Nanobody substitutions against an ATP-cone protein

The target is an ATP-cone domain-containing protein from a Tissierellia bacterium, and the sequence used may be just one domain of it. The site is a helical surface with an adjoining loop, mixing charged and hydrophobic side chains.

Target sequence: MNVIKKNGRQESFQADKLALSAINTAGDLSQTITNKEGQMIAADVFKIVRQIRGDDGLTSVYELRTILGNVLKQFGYKRVAQHYLCGGLEP

Starting nanobody: QVQLVESGGGLVQAGGSLRLSCAASGSDFNRYLMGWYRQAPGKQRELVAAISLLGSTEYADSVKGRFTISRDNAKNTVYLQMNSLKPGDTAVYYCNLEARRDGDKYDYWGQGTQVTVSS

Structure prediction before any mutation:
């Protein structure tokens, strides 16, 4: 699974990077996403992306942010989810 | 509120298998993260396994390769398949649902089911 970044470059999908982005965003909002939660959130984002694009598919940072925002909302992190759904351009 | 009902515990010989079930009922709850914890007498409650809404899992190191958590979202039920049981697995097993509301954590617990592994 590869990701097209904002600058047009491609990188492999990195679940730990996605989890860290969510954990740091929560911290900036005075909320705590635990490492366990972050890992499971990132794993669920990966499952959704694979369903949409296939195992060797290509996704974008914009698609990933939308999926992450929706997973965070389902988990109960509404304020953190808004960061990804309503305006932020990067994880 | 949320009610969690465990079943499937019992007495089993070392090396044996058991399957625990936990049915969740109630309204207005987030079922994103469910799991199993266990507590032996005189010890702290510890995580055994957790499963997300979409089936991502985490296991305690002591049970990896022996225990498998799964869920059936249509039935609001999570399962714990326990294979190659050891006397050290003897504990009360609790079903858990972790709900987050605006980042705040709310835990719901079942009453527990006893698992006893004899040597």
């Amino acid at each position: 699974m590869n990701v097209i970044k904002k600058n047009g470059r491609q990188e492999s999908f990195q679940a730990d990077k996605l989890a860290l982005s969510a954990i740091n965003t929560a911290g900036d909002l005075s909320q705590t996403i635990t490492n366990k939660e972050g890992q499971m959130i990132a794993a669920d984002v990966f499952k959704i992306v694979r369903q949409i694009r296939g195992d060797d598919g290509l996704t974008s940072v914009y698609e990933l942010r939308t999926i992450l925002g929706n997973v965070l909302k389902q988990f109960g992190y509404k304020r953190v989810a808004q960061h990804y759904l309503c305006g932020g351009l990067e994880p | 509120q949320v009610q969690l009902v465990e079943s499937g515990g019992g007495l089993v010989q070392a090396g044996g298998s058991l399957r625990l079930s936990c049915a969740a009922s109630g309204s207005d709850f987030n079922r994103y993260l469910m799991g199993w914890y266990r507590q032996a007498p005189g010890k702290q409650r510890e995580l055994v396994a957790a499963i997300s809404l979409l089936g991502s899992t985490e296991y305690a190191d002591s049970v990896k390769g022996r225990f498998t958590i799964s869920r059936d979202n249509a039935k609001n039920t999570v399962y714990l398949q326990m294979n190659s049981l050891k006397p050290g697995d003897t504990a009360v097993y609790y079903c858990n649902l972790e709900a987050r509301r605006d980042g705040d954590k709310y835990d719901y617990w079942g009453q527990g089911t006893q698992v006893t592994v004899s040597s």

Numbering is sequential along each chain and follows no antibody scheme. All structures and binding effects here are model predictions, and experiments might show otherwise. Each design was built on and compared with the best one so far, called the reference. Substitutions are always in the nanobody.

The first design was Tyr32→Phe + Arg101→Tyr. In CDR1, Tyr32 had hydrogen-bonded to target Asp44 and packed against Val71, Gln74 and Phe75, while Arg101 in CDR3 only grazed Gly76. This was a much poorer predicted binder, with no reliable pose. Phe lacks the hydroxyl needed to bond to Asp44, a plausible cause, though Tyr101 may have contributed.

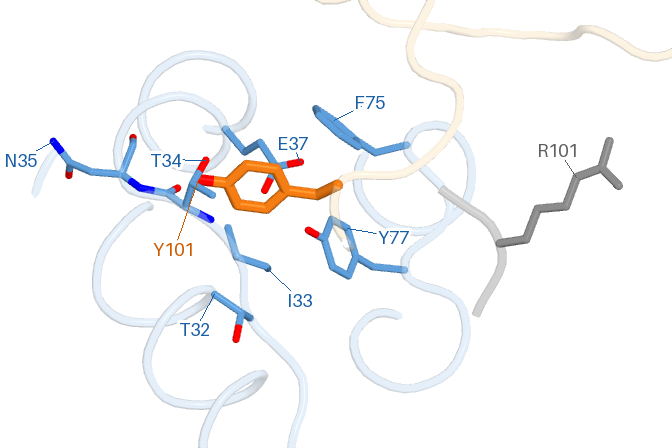
Arg101→Tyr overlaid on the earlier pose near target Glu37, Phe75 and Tyr77, with the old side chain gray, the new one orange and target residues blue. Here and below, any dashes link polar atoms that lie close in one sampled model; the discussion ignores those that don't recur across predictions.

Glu58→Ser changed a CDR2 residue that brushed target Lys36, Gln39 and Met40. Predicted binding was about the same, and the reference stayed. Ser58 barely reached Met40, suggesting that the glutamate's charge had contributed little.

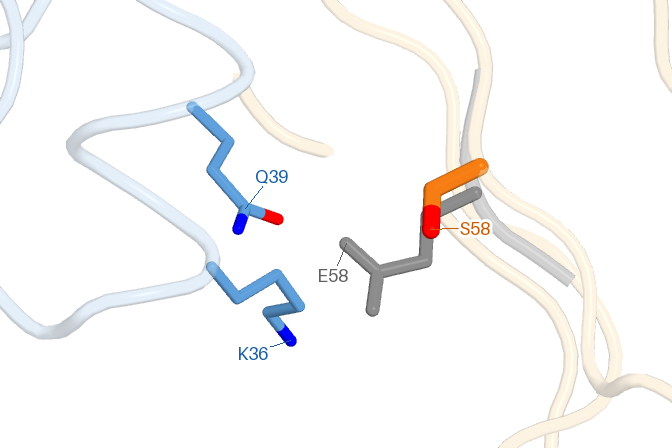
Glu58→Ser beside target Lys36 and Gln39.

Next came Asn30→Tyr + Arg101→Leu. Asn30 in CDR1 had hydrogen-bonded to the backbone of target Gln74 and Phe75, and Arg101 sat at the edge of Gly76. The result was expected to be a weaker binder. It docked differently, with Tyr30 at target Asn24 and Asp28, and Leu101 against Lys17, Leu18, Val61 and Leu64. Losing the backbone bonds while exposing a hydrophobic side chain may have encouraged the move.

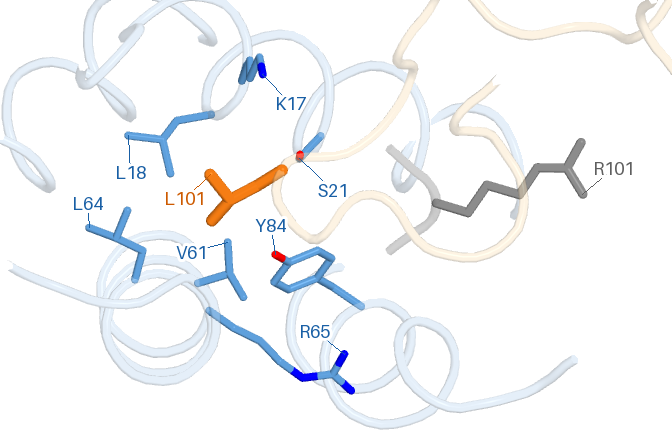
Arg101→Leu near target Lys17, Leu18, Val61 and Leu64, with the old binder overlaid on the new pose.

In Leu33→Val + Glu58→Val, the CDR1 leucine had packed against target Met40 and Phe75, and the glutamate had only skirted Lys36, Gln39 and Met40. The pair gave a better predicted binder and became the reference. Val33 kept both contacts, and Val58 packed against Lys36 and Met40. Nonpolar contact at 58 may have helped, but neither substitution was tested alone.

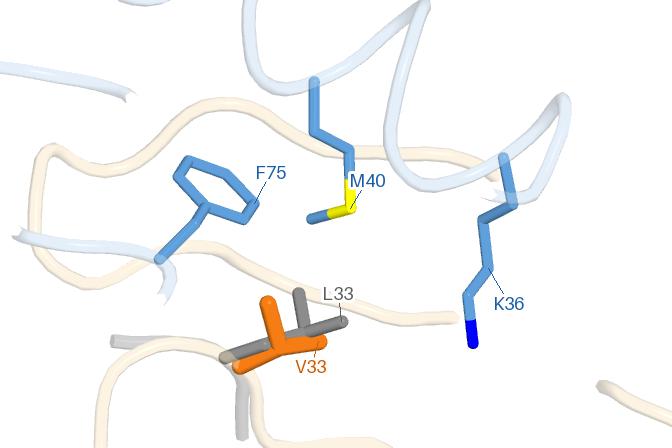
Leu33→Val with target Lys36, Met40 and Phe75.

Ser52→Tyr + Leu54→Phe altered CDR2, where Ser52 hydrogen-bonded to target Asp44, and Leu54 packed on Asp44 and Ile48 while its backbone bonded to Lys47. A much weaker binder was expected, and no dependable pose emerged. Two aromatic rings probably crowded a loop lying close to the helix.

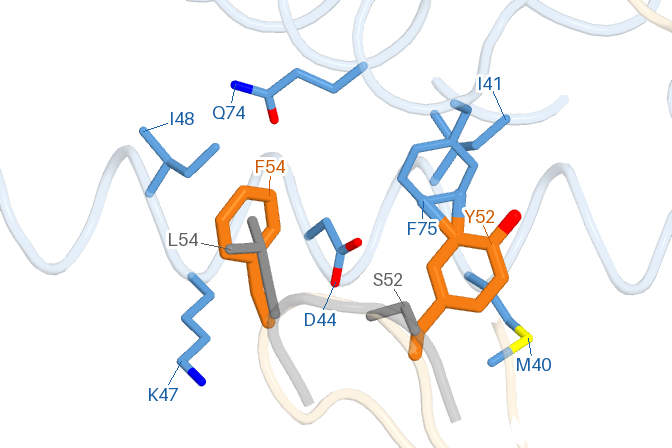
Ser52→Tyr + Leu54→Phe near target Asp44, Lys47 and Ile48.

Ala50→Gly + Gly103→Leu replaced a CDR2 alanine resting on target Met40 and a CDR3 glycine bonded backbone to backbone with Gly76. This design was a far poorer predicted binder and could not be placed with confidence. Gly50 had no side chain to offer Met40, and Leu103 may have distorted its loop. Either could account for the result.

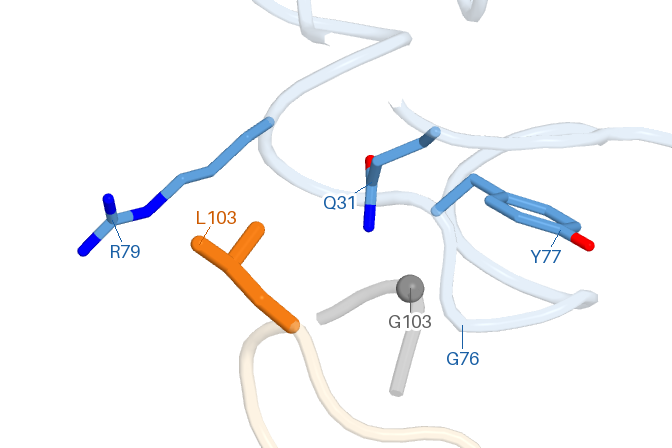
Gly103→Leu near target Gln31, Gly76, Tyr77 and Arg79.

Before Ser56→Met + Arg100→Glu, the CDR2 serine hydrogen-bonded to target Asp44, and the CDR3 arginine formed a salt bridge with Glu37 and packed on Phe75 and Gly76. The design was expected to be a much weaker binder, its pose uncertain. Met56 could not replace the hydroxyl, and Glu100 would probably have been repelled by Glu37.

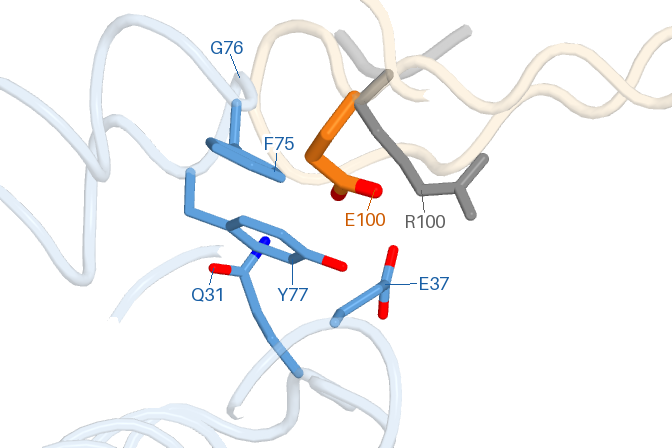
Arg100→Glu near target Glu37, Phe75 and Gly76.

Val33→Ile + Val58→Leu enlarged two valines, the first touching target Met40 and Phe75, the second Lys36 and Met40. Predicted binding hardly changed, so both valines stayed. Ile33 additionally reached Glu37, while Leu58 lost Met40. Gains and losses may have cancelled.

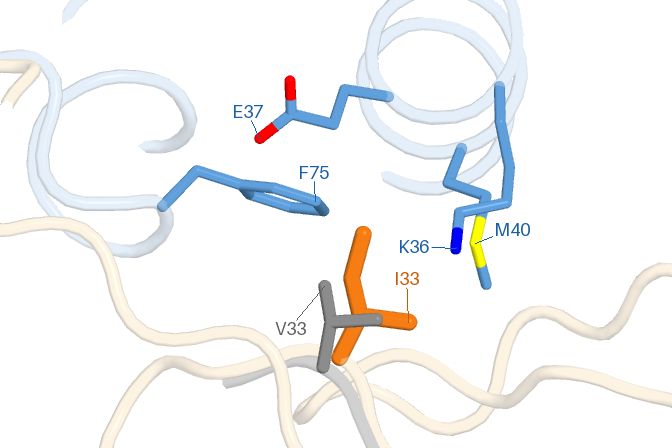
Val33→Ile with target Glu37, Met40 and Phe75.

With Asn30→Thr + Ala50→Ile, the residues replaced had been bonded to the backbone of target Gln74 and packed against Met40, respectively. A much poorer predicted binder resulted. Thr30 scarcely touched Gln74, Ile50 still met Met40, and a salt bridge from nanobody Glu98 to target Lys36 disappeared. The lost polar contacts or an awkward fit of the branched isoleucine could have been responsible.

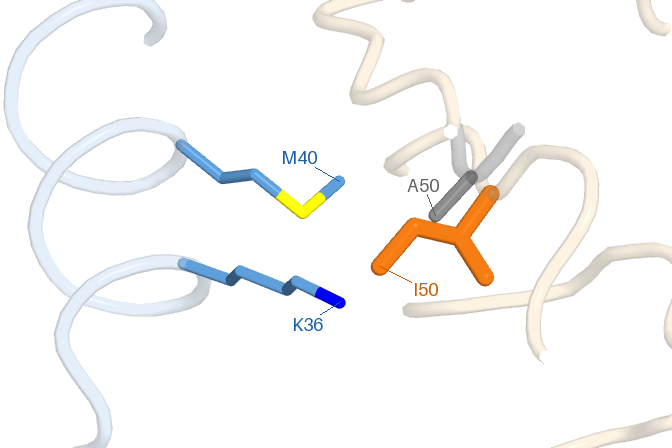
Ala50→Ile beside target Lys36 and Met40.

Val58→Ala + Arg100→Leu removed a valine packed on target Lys36 and Met40, along with the arginine that paired with Glu37 and lay against Phe75 and Gly76. This design was expected to be a stronger binder and became the reference. Ala58 kept both contacts, and Leu100 packed on Gln74. Target Lys36 lost a bond to nanobody Tyr37 but gained the backbone of Tyr59 and a salt bridge with framework Asp61. Val33 left Met40, and Asn30 traded its bond to the Gln74 backbone for another to the same residue. This rearrangement apparently outweighed the lost Glu37 salt bridge.

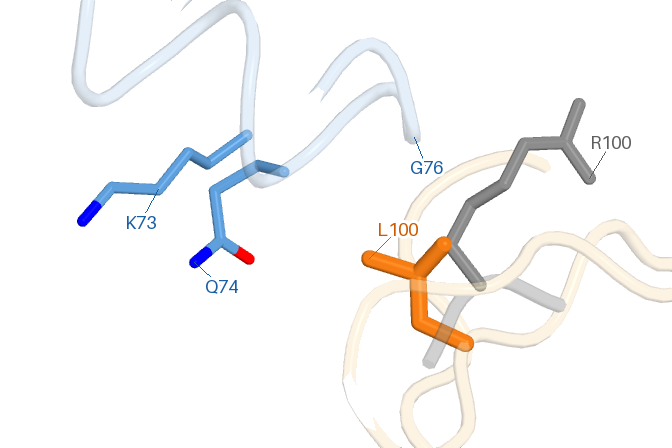
Arg100→Leu near target Lys73, Gln74 and Gly76, with the old binder overlaid on the new pose.

Ala50→Met was tried alone, at the alanine touching target Met40. It was a better predicted binder and was carried forward. The contact partner stayed the same, so the gain probably came from fuller packing. Methionine is long, flexible and unbranched, and may have fitted where isoleucine could not, although isoleucine was only tried with another substitution in an earlier background.

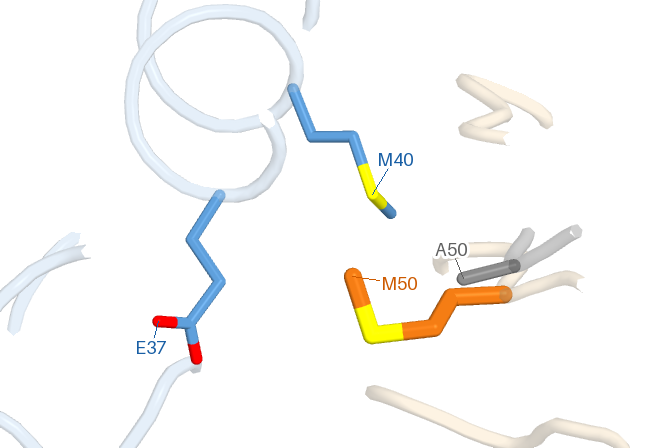
Ala50→Met beside target Glu37 and Met40.

Tyr32→Thr + Ser56→Ala changed two hydrogen-bond partners of target Asp44. Tyr32 also packed on Gln74 and Phe75, while Ser56 touched Met40 and bonded to Lys47. The design was expected to be a far weaker binder. Thr32 made no lasting contact, and Ala56 retained only Met40. Losing two bonds to Asp44 along with the aromatic packing was the likely cost.

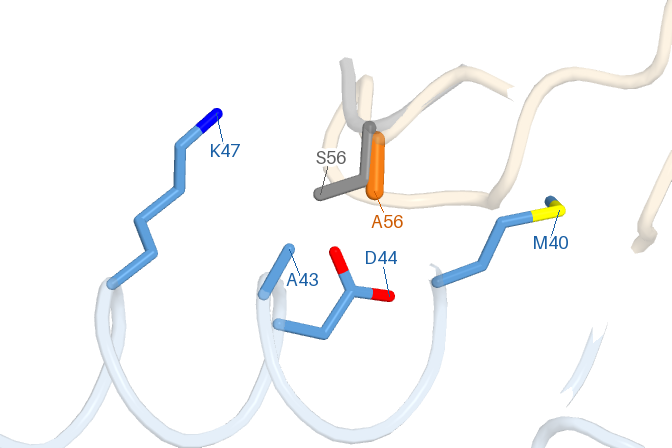
Ser56→Ala with target Met40, Ala43, Asp44 and Lys47.

Ile51→Met + Leu54→Gly involved a CDR2 isoleucine that hardly reached target Met40 and the leucine covering Asp44 and Ile48. It proved a much poorer predicted binder, without a trustworthy pose. Glycine would remove the Ile48 packing and loosen the loop, though Met51 could also have disturbed it.

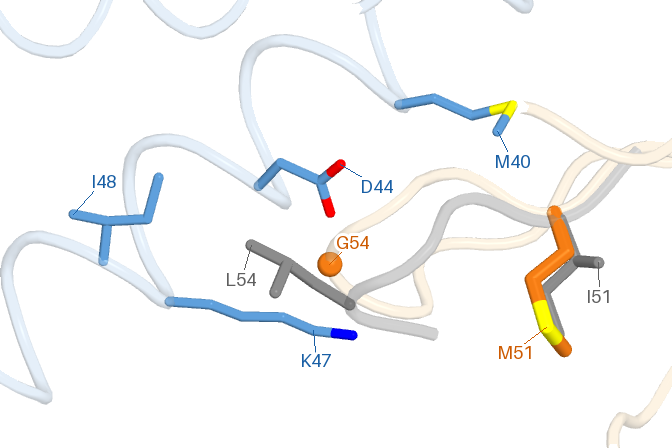
Ile51→Met + Leu54→Gly overlaid on the earlier pose near target Met40, Asp44, Lys47 and Ile48.

Ser56→Phe changed only the serine that bonded to target Asp44 and Lys47 and touched Met40. That was enough to make a much poorer predicted binder, with no convincing pose. Met, Ala and Phe here all lacked the hydroxyl, pointing to its importance, and the ring may also have been too large.

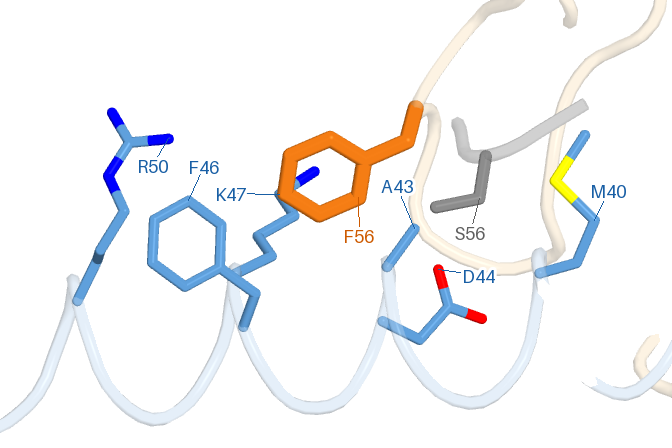
Ser56→Phe near target Met40, Asp44 and Lys47.

Ser56→Phe + Ala58→Phe replaced that serine together with the alanine against target Lys36 and Met40. Again a much weaker binder was expected, and the pose was unresolved. Phe56 alone had done as much, so this said little about Phe58.

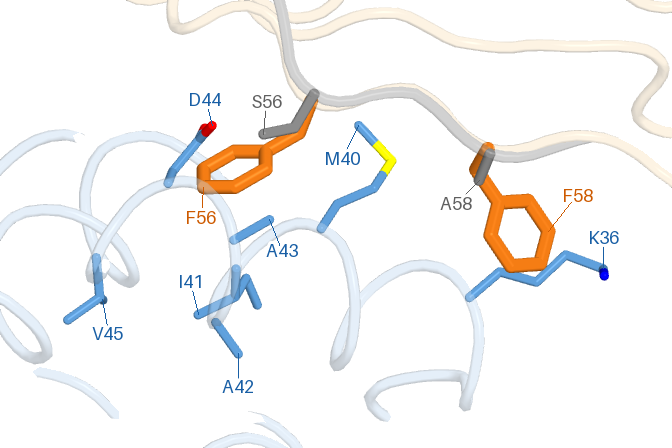
Ser56→Phe + Ala58→Phe overlaid on the earlier pose near target Lys36, Met40 and Asp44.

Leu100→Arg put the original residue back in place of the leucine packed on target Gln74. It was a far poorer predicted binder. Arg100 regained the Glu37 salt bridge and bonded to Tyr77, but the pose shifted. Nanobody Tyr32 lost its hold on Asp44 and Phe75, and Asn30 lost its bond to Gln74. In this background, arginine seemed to gain its contacts at the expense of more valuable ones.

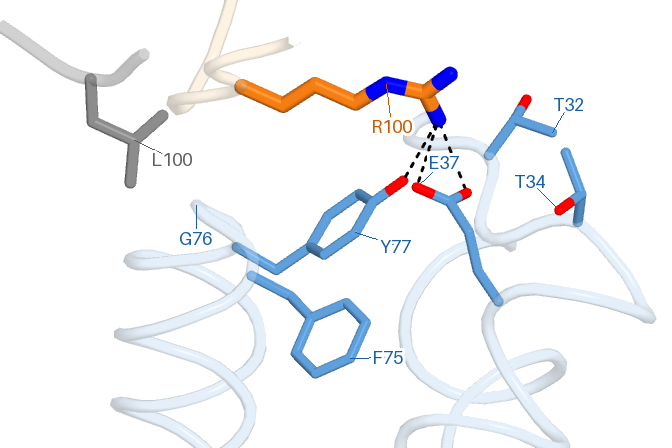
Leu100→Arg near target Glu37, Gly76 and Tyr77, with the old binder overlaid on the new pose.

The best design overall carried Leu33→Val + Ala50→Met + Glu58→Ala + Arg100→Leu. It was expected to be a much stronger binder than the starting nanobody, and its interface was modelled with confidence.

Final nanobody: QVQLVESGGGLVQAGGSLRLSCAASGSDFNRYVMGWYRQAPGKQRELVAMISLLGSTAYADSVKGRFTISRDNAKNTVYLQMNSLKPGDTAVYYCNLEALRDGDKYDYWGQGTQVTVSS

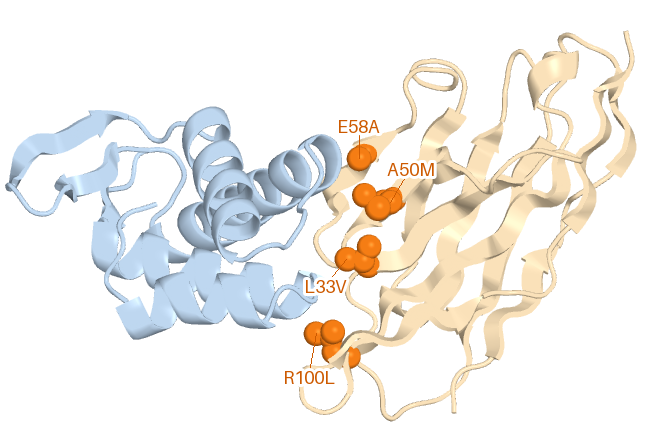
The whole final complex, with the target pale blue, the nanobody pale orange and the side chains that differ from the start as orange spheres.

The predictions favored surrounding target Asp44 with hydroxyls from nanobody Tyr32, Ser52 and Ser56, with Tyr32 also packing on Gln74 and Phe75. They favored aliphatic side chains nearby: Met50 on target Met40, Val33 on Phe75, Leu54 on Ile48, a small one at 58 against Lys36 and Met40, and Leu100 on Gln74. Nanobody Asn30 bonded to Gln74, and Tyr59 and Asp61 held Lys36. Single substitutions supported Met50, Ser56 and Leu100, while most other preferences rested on pairs. The predictions argued against removing the hydroxyls around Asp44, putting aromatic rings at 52, 54 or 56, and using position 100 to chase a salt bridge with target Glu37.